Student: The target is a hemerythrin-like domain-containing protein from unclassified Spirochaetota.

Target sequence: MPFVEWKDELSVGVQSIDAQHKNLLGIINELHDAMQHGKGKDALFSVFEKMSQYADEHFTYEEKILTDHNYPLLAGQKAQHEEFTRKAEEFKEGFDSGRALISVSVLDFLRDWWVSHIAQSDKKYASFLEGKDVK

Starting minibinder: MSESERELRKILRFALEEGRNYLEHARESDDAEEVLERGRNGMAFYWEEALEVAEIGLEDGDISPETARRILRELKKARARFLRGAEEELARR

Structure prediction before any mutation:
């Protein structure tokens, strides 16, 4: 059983966005799996950087769709994305300075943030995009 | 509560939850040995992480030795409980 499961309730009704969400959850599971196989700190950080980079690409993609369709709650969506990016930068700085490791706290944050963000914020725009021919 | 104590308690919660989940998964799996080996590796990782958090917190004066030892003892019990459950599951097969 994976550490975090895709559930159909997480779908926002847009195939391209759902695929990206599935990929993000997959990278979280990759990080967990690396810990369970005793991978070293540099390997764990590499998986975290992969997730952080993919998240930035996903946020850019998602925000463009919402901008192009004049989503009225876009500012709130962007604020949550900025929160994630700021937190990811904190984790990177802690690792780069030797003060912190890619740890259970990081894994817990990623799972909680992504599942919550998708289930709450992204689901709000799902209704808005319904019928607007977004693929 | 200090940041070090919060982190140690988070590790403890994670180990307890994952220990239960690995045992449940193994009971339902045709490949129980592989599931339980992943659980053993996970518990070892959580223990090493907790030792690091405690060491840094003690050095910084962020957590008392008494609090750190208490939480580490609870984590050791959680790991022992998982290991006993794993042995029992393999013995049933």
């Amino acid at each position: 059983m994976p550490f975090v499961e895709w559930k159909d309730e997480l779908s926002v009704g847009v195939q391209s966005i759902d695929a990206q969400h599935k990929n993000l959850l997959g990278i979280i599971n990759e990080l967990h799996d690396a810990m369970q196989h005793g991978k070293g700190k540099d390997a764990l950080f590499s998986v975290f950087e992969k997730m952080s980079q993919y998240a930035d690409e996903h946020f850019t993609y998602e925000e463009k769709i919402l901008t192009d369709h004049n989503y009225p709650l876009l500012a709130g969506q962007k604020a949550q994305h900025e929160e994630f990016t700021r937190k990811a930068e904190e984790f990177k700085e802690g690792f780069d300075s030797g003060r912190a490791l890619i740890s259970v706290s990081v894994l817990d944050f990623l799972r909680d943030w992504w599942v919550s963000h998708i289930a709450q914020s992204d689901k709000k725009y799902a209704s808005f995009l319904e019928g607007k021919d977004v693929k | 509560m200090s940041e070090s104590e919060r982190e140690l308690r988070k590790i403890l919660r994670f180990a307890l939850e994952e220990g239960r989940n690995y045992l449940e998964h193994a009971r339902e799996s045709d490949d129980a040995e592989e599931v339980l080996e992943r659980g053993r590796n996970g518990m070892a990782f959580y223990w090493e992480e907790a030792l690091e958090v405690a060491e840094i917190g003690l050095e910084d004066g962020d957590i008392s030795p008494e609090t750190a030892r208490r939480i580490l003892r609870e984590l050791k019990k959680a790991r022992a409980r998982f290991l006993r459950g794993a042995e029992e599951e393999l013995a049933r097969r």

Tutor: The structures and effects discussed here are model predictions, plausible but untested by experiment.

Student: What does G to Q at binder position 42 do? This glycine in helix 2 only grazes the target's Q36.

Tutor: The mutation is computed to be strongly unfavorable, leaving no reliable binding mode. A polar amide may fit poorly so close to the target.

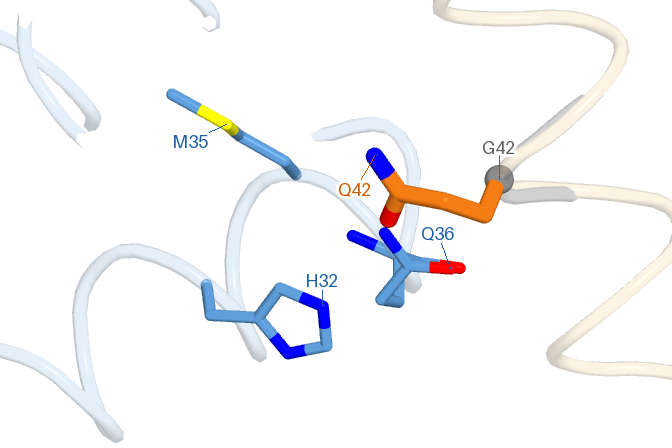
G to Q at position 42, overlaid on the earlier design's pose, with the old side chain gray, the new one orange and target H32, M35 and Q36 blue. Dashes in these pictures mark polar contacts in a single prediction; the text goes by what most predictions agree on, which may be fewer bonds.

Student: What about E to R at position 3 with N to R at position 21? Both sit in helix 1, without steady target contact.

Tutor: The pair is computed to be favorable and becomes the working design. R3 makes no lasting contact, but R21 hydrogen-bonds to the backbone of target P2. Arginine's reach may explain the gain, though neither mutation is tested alone.

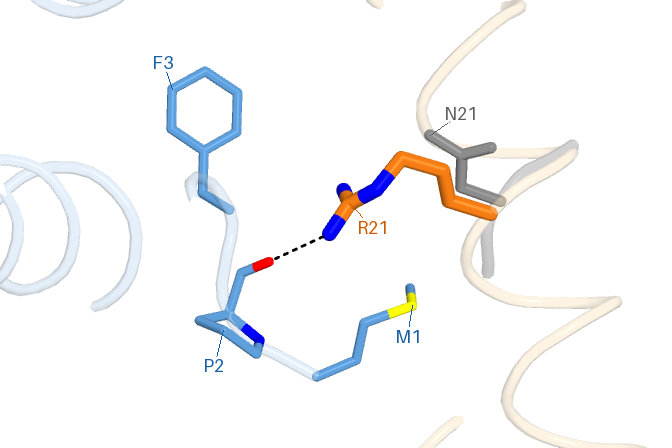
N to R at position 21, near target M1, P2 and F3.

Student: Next are E to K at position 7, F to M at position 14 and R to A at position 38. E7 hydrogen-bonds to target S105, F14 rests against target F3, V104 and L107, and R38 forms a salt bridge with target D33.

Tutor: Together they are computed to be highly unfavorable, and the binder has no dependable placement. Losing the ring from that hydrophobic patch could matter, as could either polar contact.

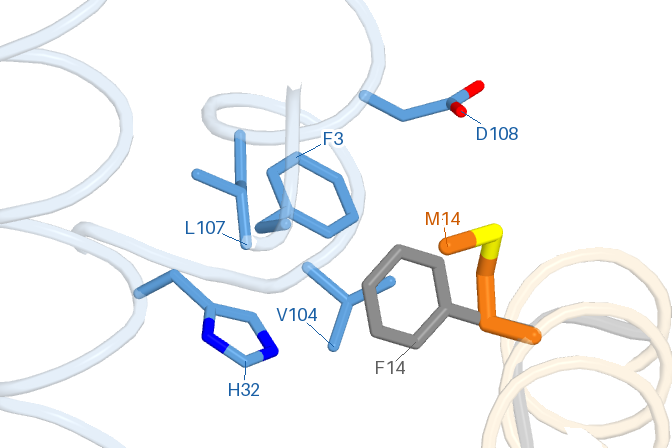
F to M at position 14, overlaid on the earlier pose, with target F3, H32, V104, L107 and D108.

Student: And R to W at position 21 with R to H at position 38? Those arginines bond to the target's P2 backbone and D33, respectively.

Tutor: This variant is computed to be very unfavorable, with no trustworthy docking. Neither ring is likely to reproduce arginine's long, charged reach, but their effects can't be separated.

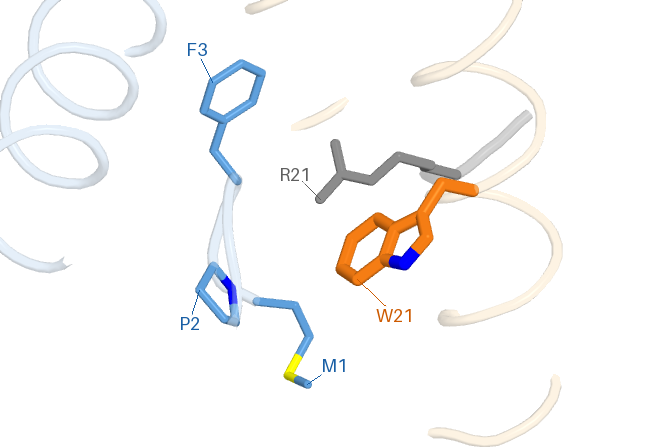
R to W at position 21, beside target M1, P2 and F3.

Student: Suppose we combine E to Q at position 7, F to Y at position 14 and R to E at position 21. The old residues meet the target at S105, the patch around V104, and P2.

Tutor: The combination is computed to be sharply unfavorable, and its position on the target is uncertain. Glutamate cannot donate a hydrogen bond to a backbone carbonyl as arginine can, which is one possible cause.

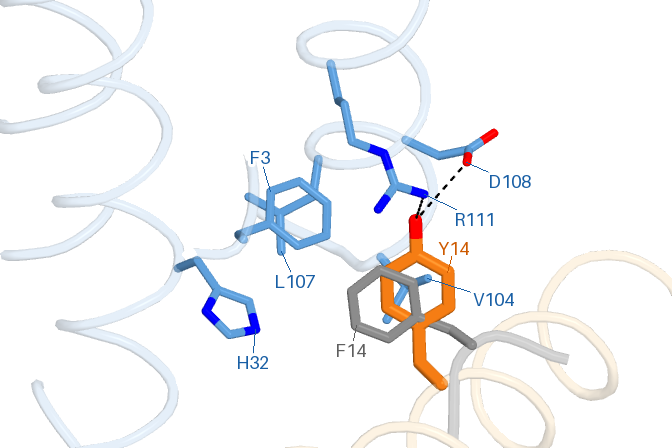
F to Y at position 14, with target F3, H32, V104, L107, D108 and R111.

Student: In helix 2, how about Y to R at position 46 and E to D at position 49? Y46 hydrogen-bonds to target Q36 and touches V104. E49 lies against target S103 and V104, bonding to the latter's backbone.

Tutor: These are computed to be strongly unfavorable, and no convincing complex emerges. Arginine would bring charge beside a hydrophobic valine, and aspartate may be too short to reach the backbone.

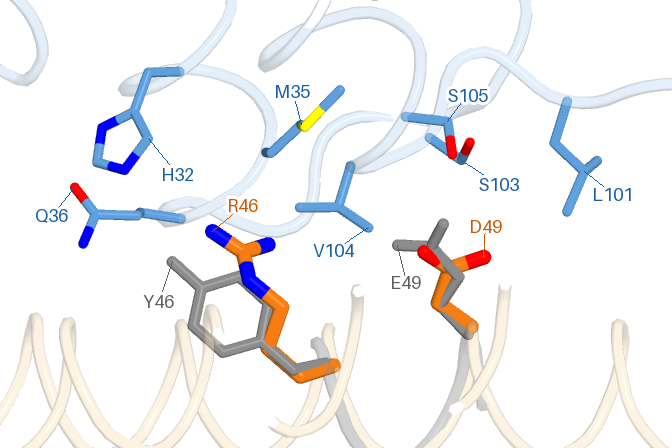
Y to R at position 46 and E to D at position 49, near target H32, Q36, S103 and V104.

Student: What of E to P at position 18 with R to K at position 21? E18 hydrogen-bonds to target H32, and R21 to P2.

Tutor: The effect is computed to be heavily unfavorable, without a settled binding mode. Proline lacks the backbone NH that a helix needs and may distort helix 1, so this says little about lysine.

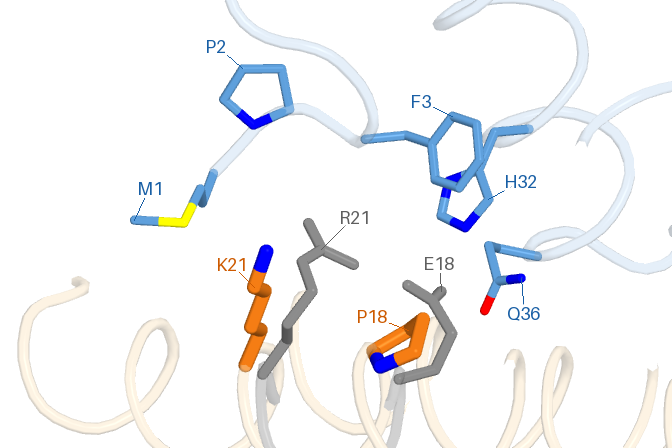
E to P at position 18 and R to K at position 21, with target M1, P2, F3, H32 and Q36.

Student: And Y to F at position 46 alone, where the tyrosine meets target Q36 and V104?

Tutor: That is computed to be very unfavorable, and the model cannot place the binder reliably. Only the hydroxyl is removed, suggesting that its hydrogen bond to Q36 matters in this working design.

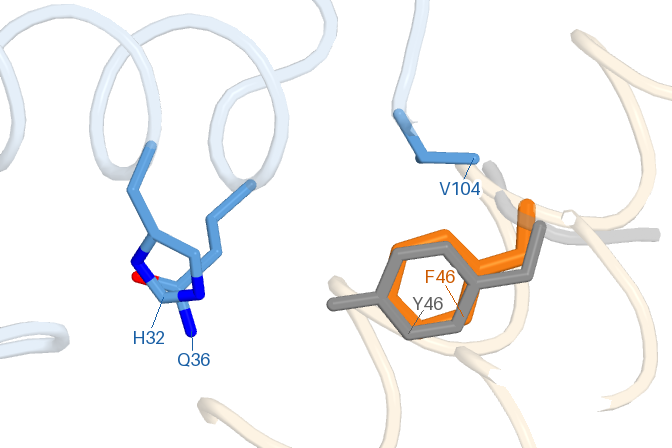
Y to F at position 46, beside target H32, Q36 and V104.

Student: What about G to L at position 42? The glycine's backbone currently hydrogen-bonds to target Q36.

Tutor: Leucine is computed to be strongly favorable, and this variant becomes the working design. L42 nestles against target H32, M35 and Q36, while binder K10 gains contact with V104 and a salt bridge to D108. Since glutamine fares badly here, the benefit probably comes from filling the space with a nonpolar side chain.

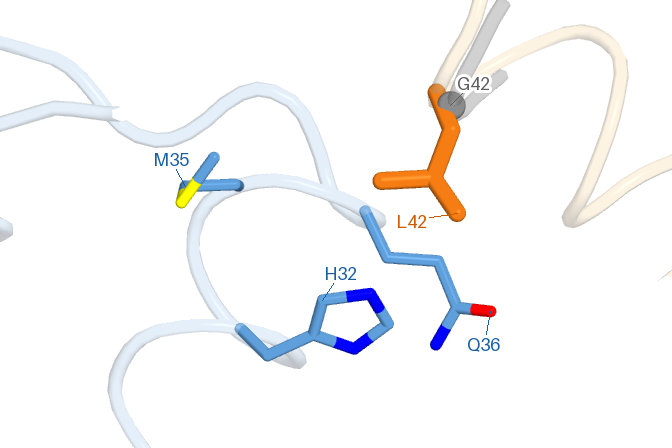
G to L at position 42, with target H32, M35 and Q36.

Student: Now take F to Y at position 14 with R to K at position 38. F14 contacts target F3, V104, L107 and D108, while R38 pairs with D33 and leans on Q36.

Tutor: The variant is computed to be unfavorable. Y14 gains hydrogen bonds to target D108 and R111 but leaves L107. K38 keeps Q36 without the salt bridge, and binder L42 loses H32. The new bonds apparently don't offset the losses.

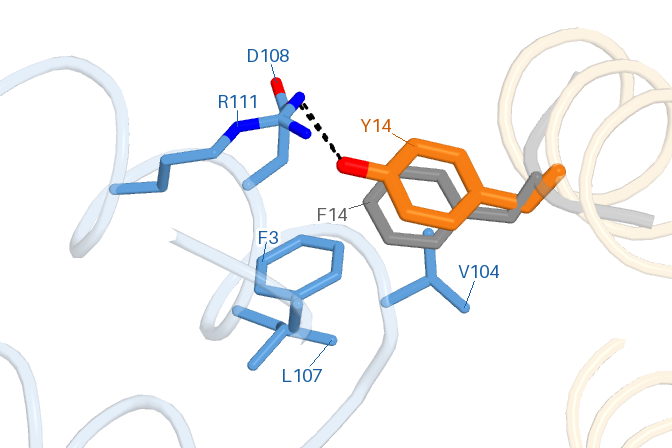
F to Y at position 14, near target F3, V104, L107, D108 and R111.

Student: How do K to H at position 10 and I to R at position 56 fare? K10 lies along target V104 and S105 and pairs with D108. I56 just brushes target R99.

Tutor: They are computed to be markedly unfavorable. H10 has only a hydrogen bond to D108, and R56 bonds to the backbone of target G98. Binder F14 also loses L107, and L42 loses H32. Polar bonds may be poor compensation for the lost packing.

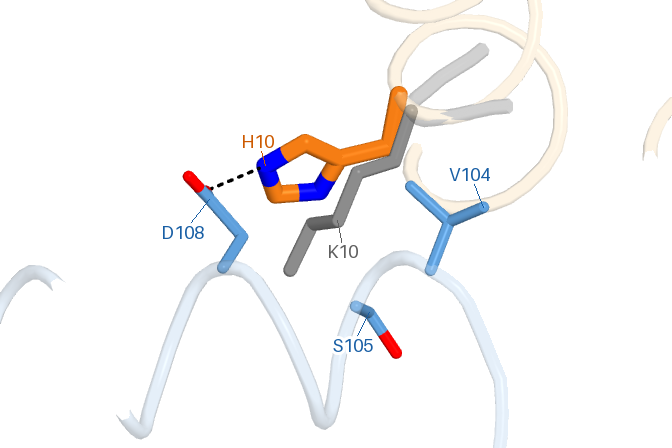
K to H at position 10, with target V104, S105 and D108.

Student: Consider R to M at position 21 and F to V at position 45. R21 touches target M1 and bonds to P2, and F45 sits against target M35 and L44.

Tutor: This pair is computed to be unfavorable. M21 keeps M1 but lacks the hydrogen bond, and V45 hardly reaches M35 and S103. Binder E49 and E52 pick up contacts along the target's A100 to S103 stretch, but valine is probably too small to replace the ring.

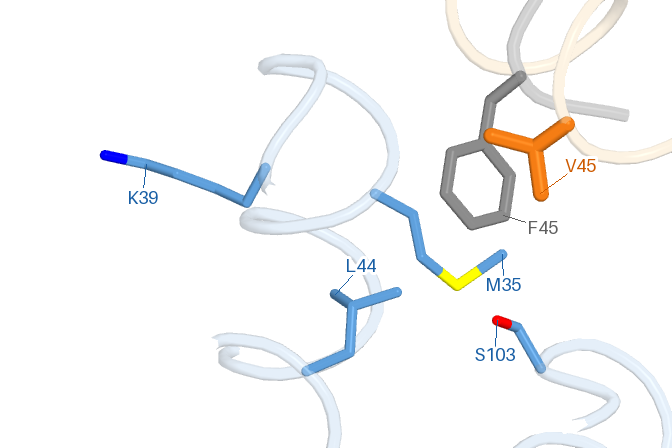
F to V at position 45, near target M35, K39, L44 and S103.

Student: What about G to M at position 39, a helix 2 residue with no steady target contact?

Tutor: Methionine there is computed to be unfavorable. It makes no lasting contact either, so the contacts don't explain the result.

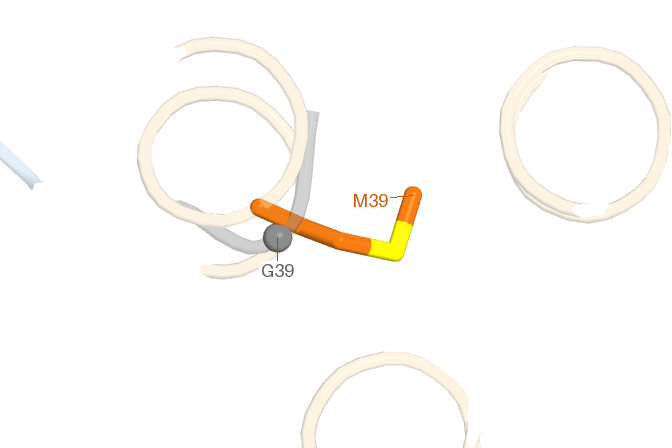
G to M at position 39, with no target residue close enough to draw.

Student: Next come K to I at position 10, H to E at position 25 and R to G at position 38. K10 meets target V104, S105 and D108, H25 touches M1, and R38 contacts D33 and Q36.

Tutor: The set is computed to be favorable and is carried forward as the working design. I10 covers the same residues as lysine, E25 keeps M1, and G38 merely skims Q36. Binder Y22 gains packing with Q36 and F45 with V104, although I11 loses V104, E18 loses packing with H32, and E49 loses its bond to S103. Binder R13 also nears the like-charged target R111.

Isoleucine may suit the surface around V104, but no mutation can take the credit alone. The salt bridges from positions 10 and 38 appear dispensable in this combination.

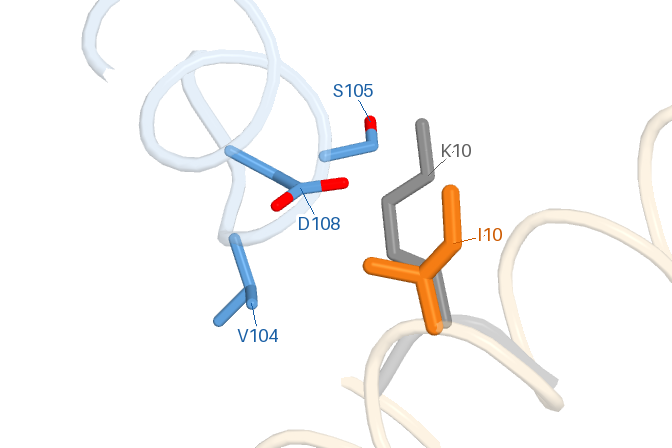
K to I at position 10, with target V104, S105 and D108.

Student: And E to K at position 7 with L to E at position 42? E7 now has only glancing contact with target S105, while L42 rests on M35 and Q36.

Tutor: That is computed to be severely unfavorable, with no credible binding mode. Placing a charge against M35 is probably costly, echoing the glutamine result, though K7 may contribute.

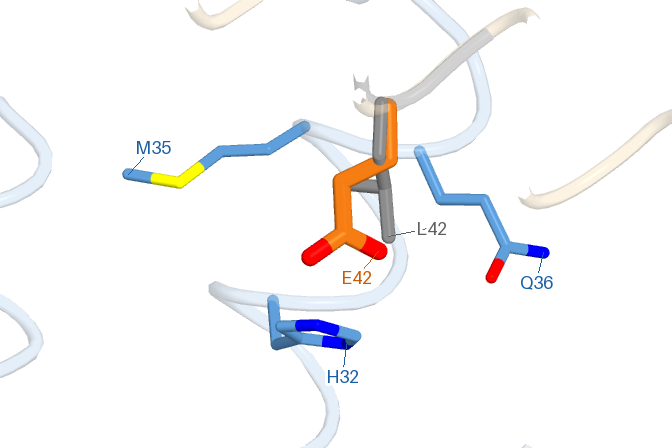
L to E at position 42, overlaid on the earlier pose, with target H32, M35 and Q36.

Student: What about R to M at position 21 with L to F at position 42? R21 meets target M1 and P2, and L42 meets M35 and Q36.

Tutor: Together these are computed to be strongly unfavorable. M21 scarcely reaches M1, while F42 contacts H32, M35 and Q36. Binder I10 loses V104, N41 loses its bond to the Q36 backbone, and E52 loses its salt bridge to target K41. The larger ring may shift the binder, but the missing P2 bond could also matter.

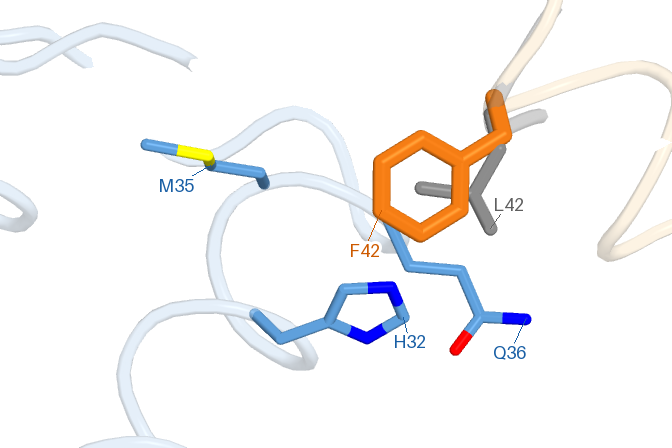
L to F at position 42, beside target H32, M35 and Q36.

Student: Take F to Y at position 14, E to L at position 49 and E to R at position 52. F14 touches target F3, V104 and D108. E49 contacts S103 and V104, including the V104 backbone, and E52 pairs with K41 and touches L101.

Tutor: The variant is computed to be about neutral, so the working design stays. Y14 adds hydrogen bonds to D108 and R111, L49 trades the backbone bond for contact with L101, and R52 keeps L101 without the salt bridge. Binder E7 gains bonds to S103 and S105, while I10 loses D108, and Y22 and N41 each lose a Q36 contact. Gains and losses may simply cancel.

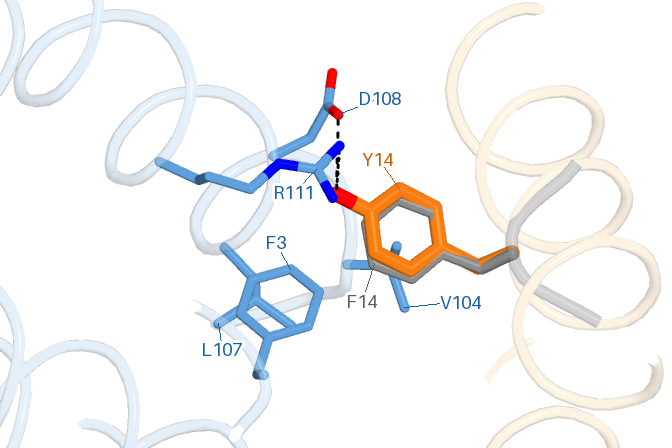
F to Y at position 14, with target F3, V104, L107, D108 and R111.

Student: Which design comes out best?

Tutor: The working design with R3, I10, R21, E25, G38 and L42. It is computed to be far more favorable than the start, with a confidently predicted interface.

Final sequence: MSRSERELRIILRFALEEGRRYLEEARESDDAEEVLEGGRNLMAFYWEEALEVAEIGLEDGDISPETARRILRELKKARARFLRGAEEELARR

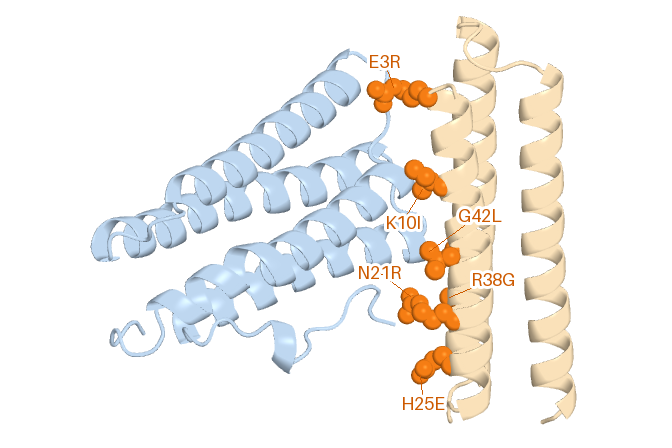
The final complex, with the target pale blue, the binder pale orange and side chains that differ from the start as orange spheres.

Student: So what does this target want from a binder?

Tutor: The predictions favor nonpolar coverage of two target patches. Binder I10, F14 and Y46 gather around V104, while L42 and F45 cover M35. The clearest preference is for a medium-sized aliphatic side chain at position 42. Aromatic rings seem to suit 14 and 45, and 46 favors tyrosine over phenylalanine, although its bond to Q36 is absent from the final model.

Around these patches, the predictions favor arginine at 21, reaching the target's P2 backbone. Binder R13 with target D108, E18 with H32, Y22 and N41 with Q36, E49 with V104 and E52 with K41 add polar links, none tested in isolation.

The predictions argue against glutamine at 42 and methionine at 39. Less certainly, because other mutations come with them, they disfavor charge or a bulky ring at 42, a small residue at 45, proline within helix 1, and giving up packing for extra hydrogen bonds.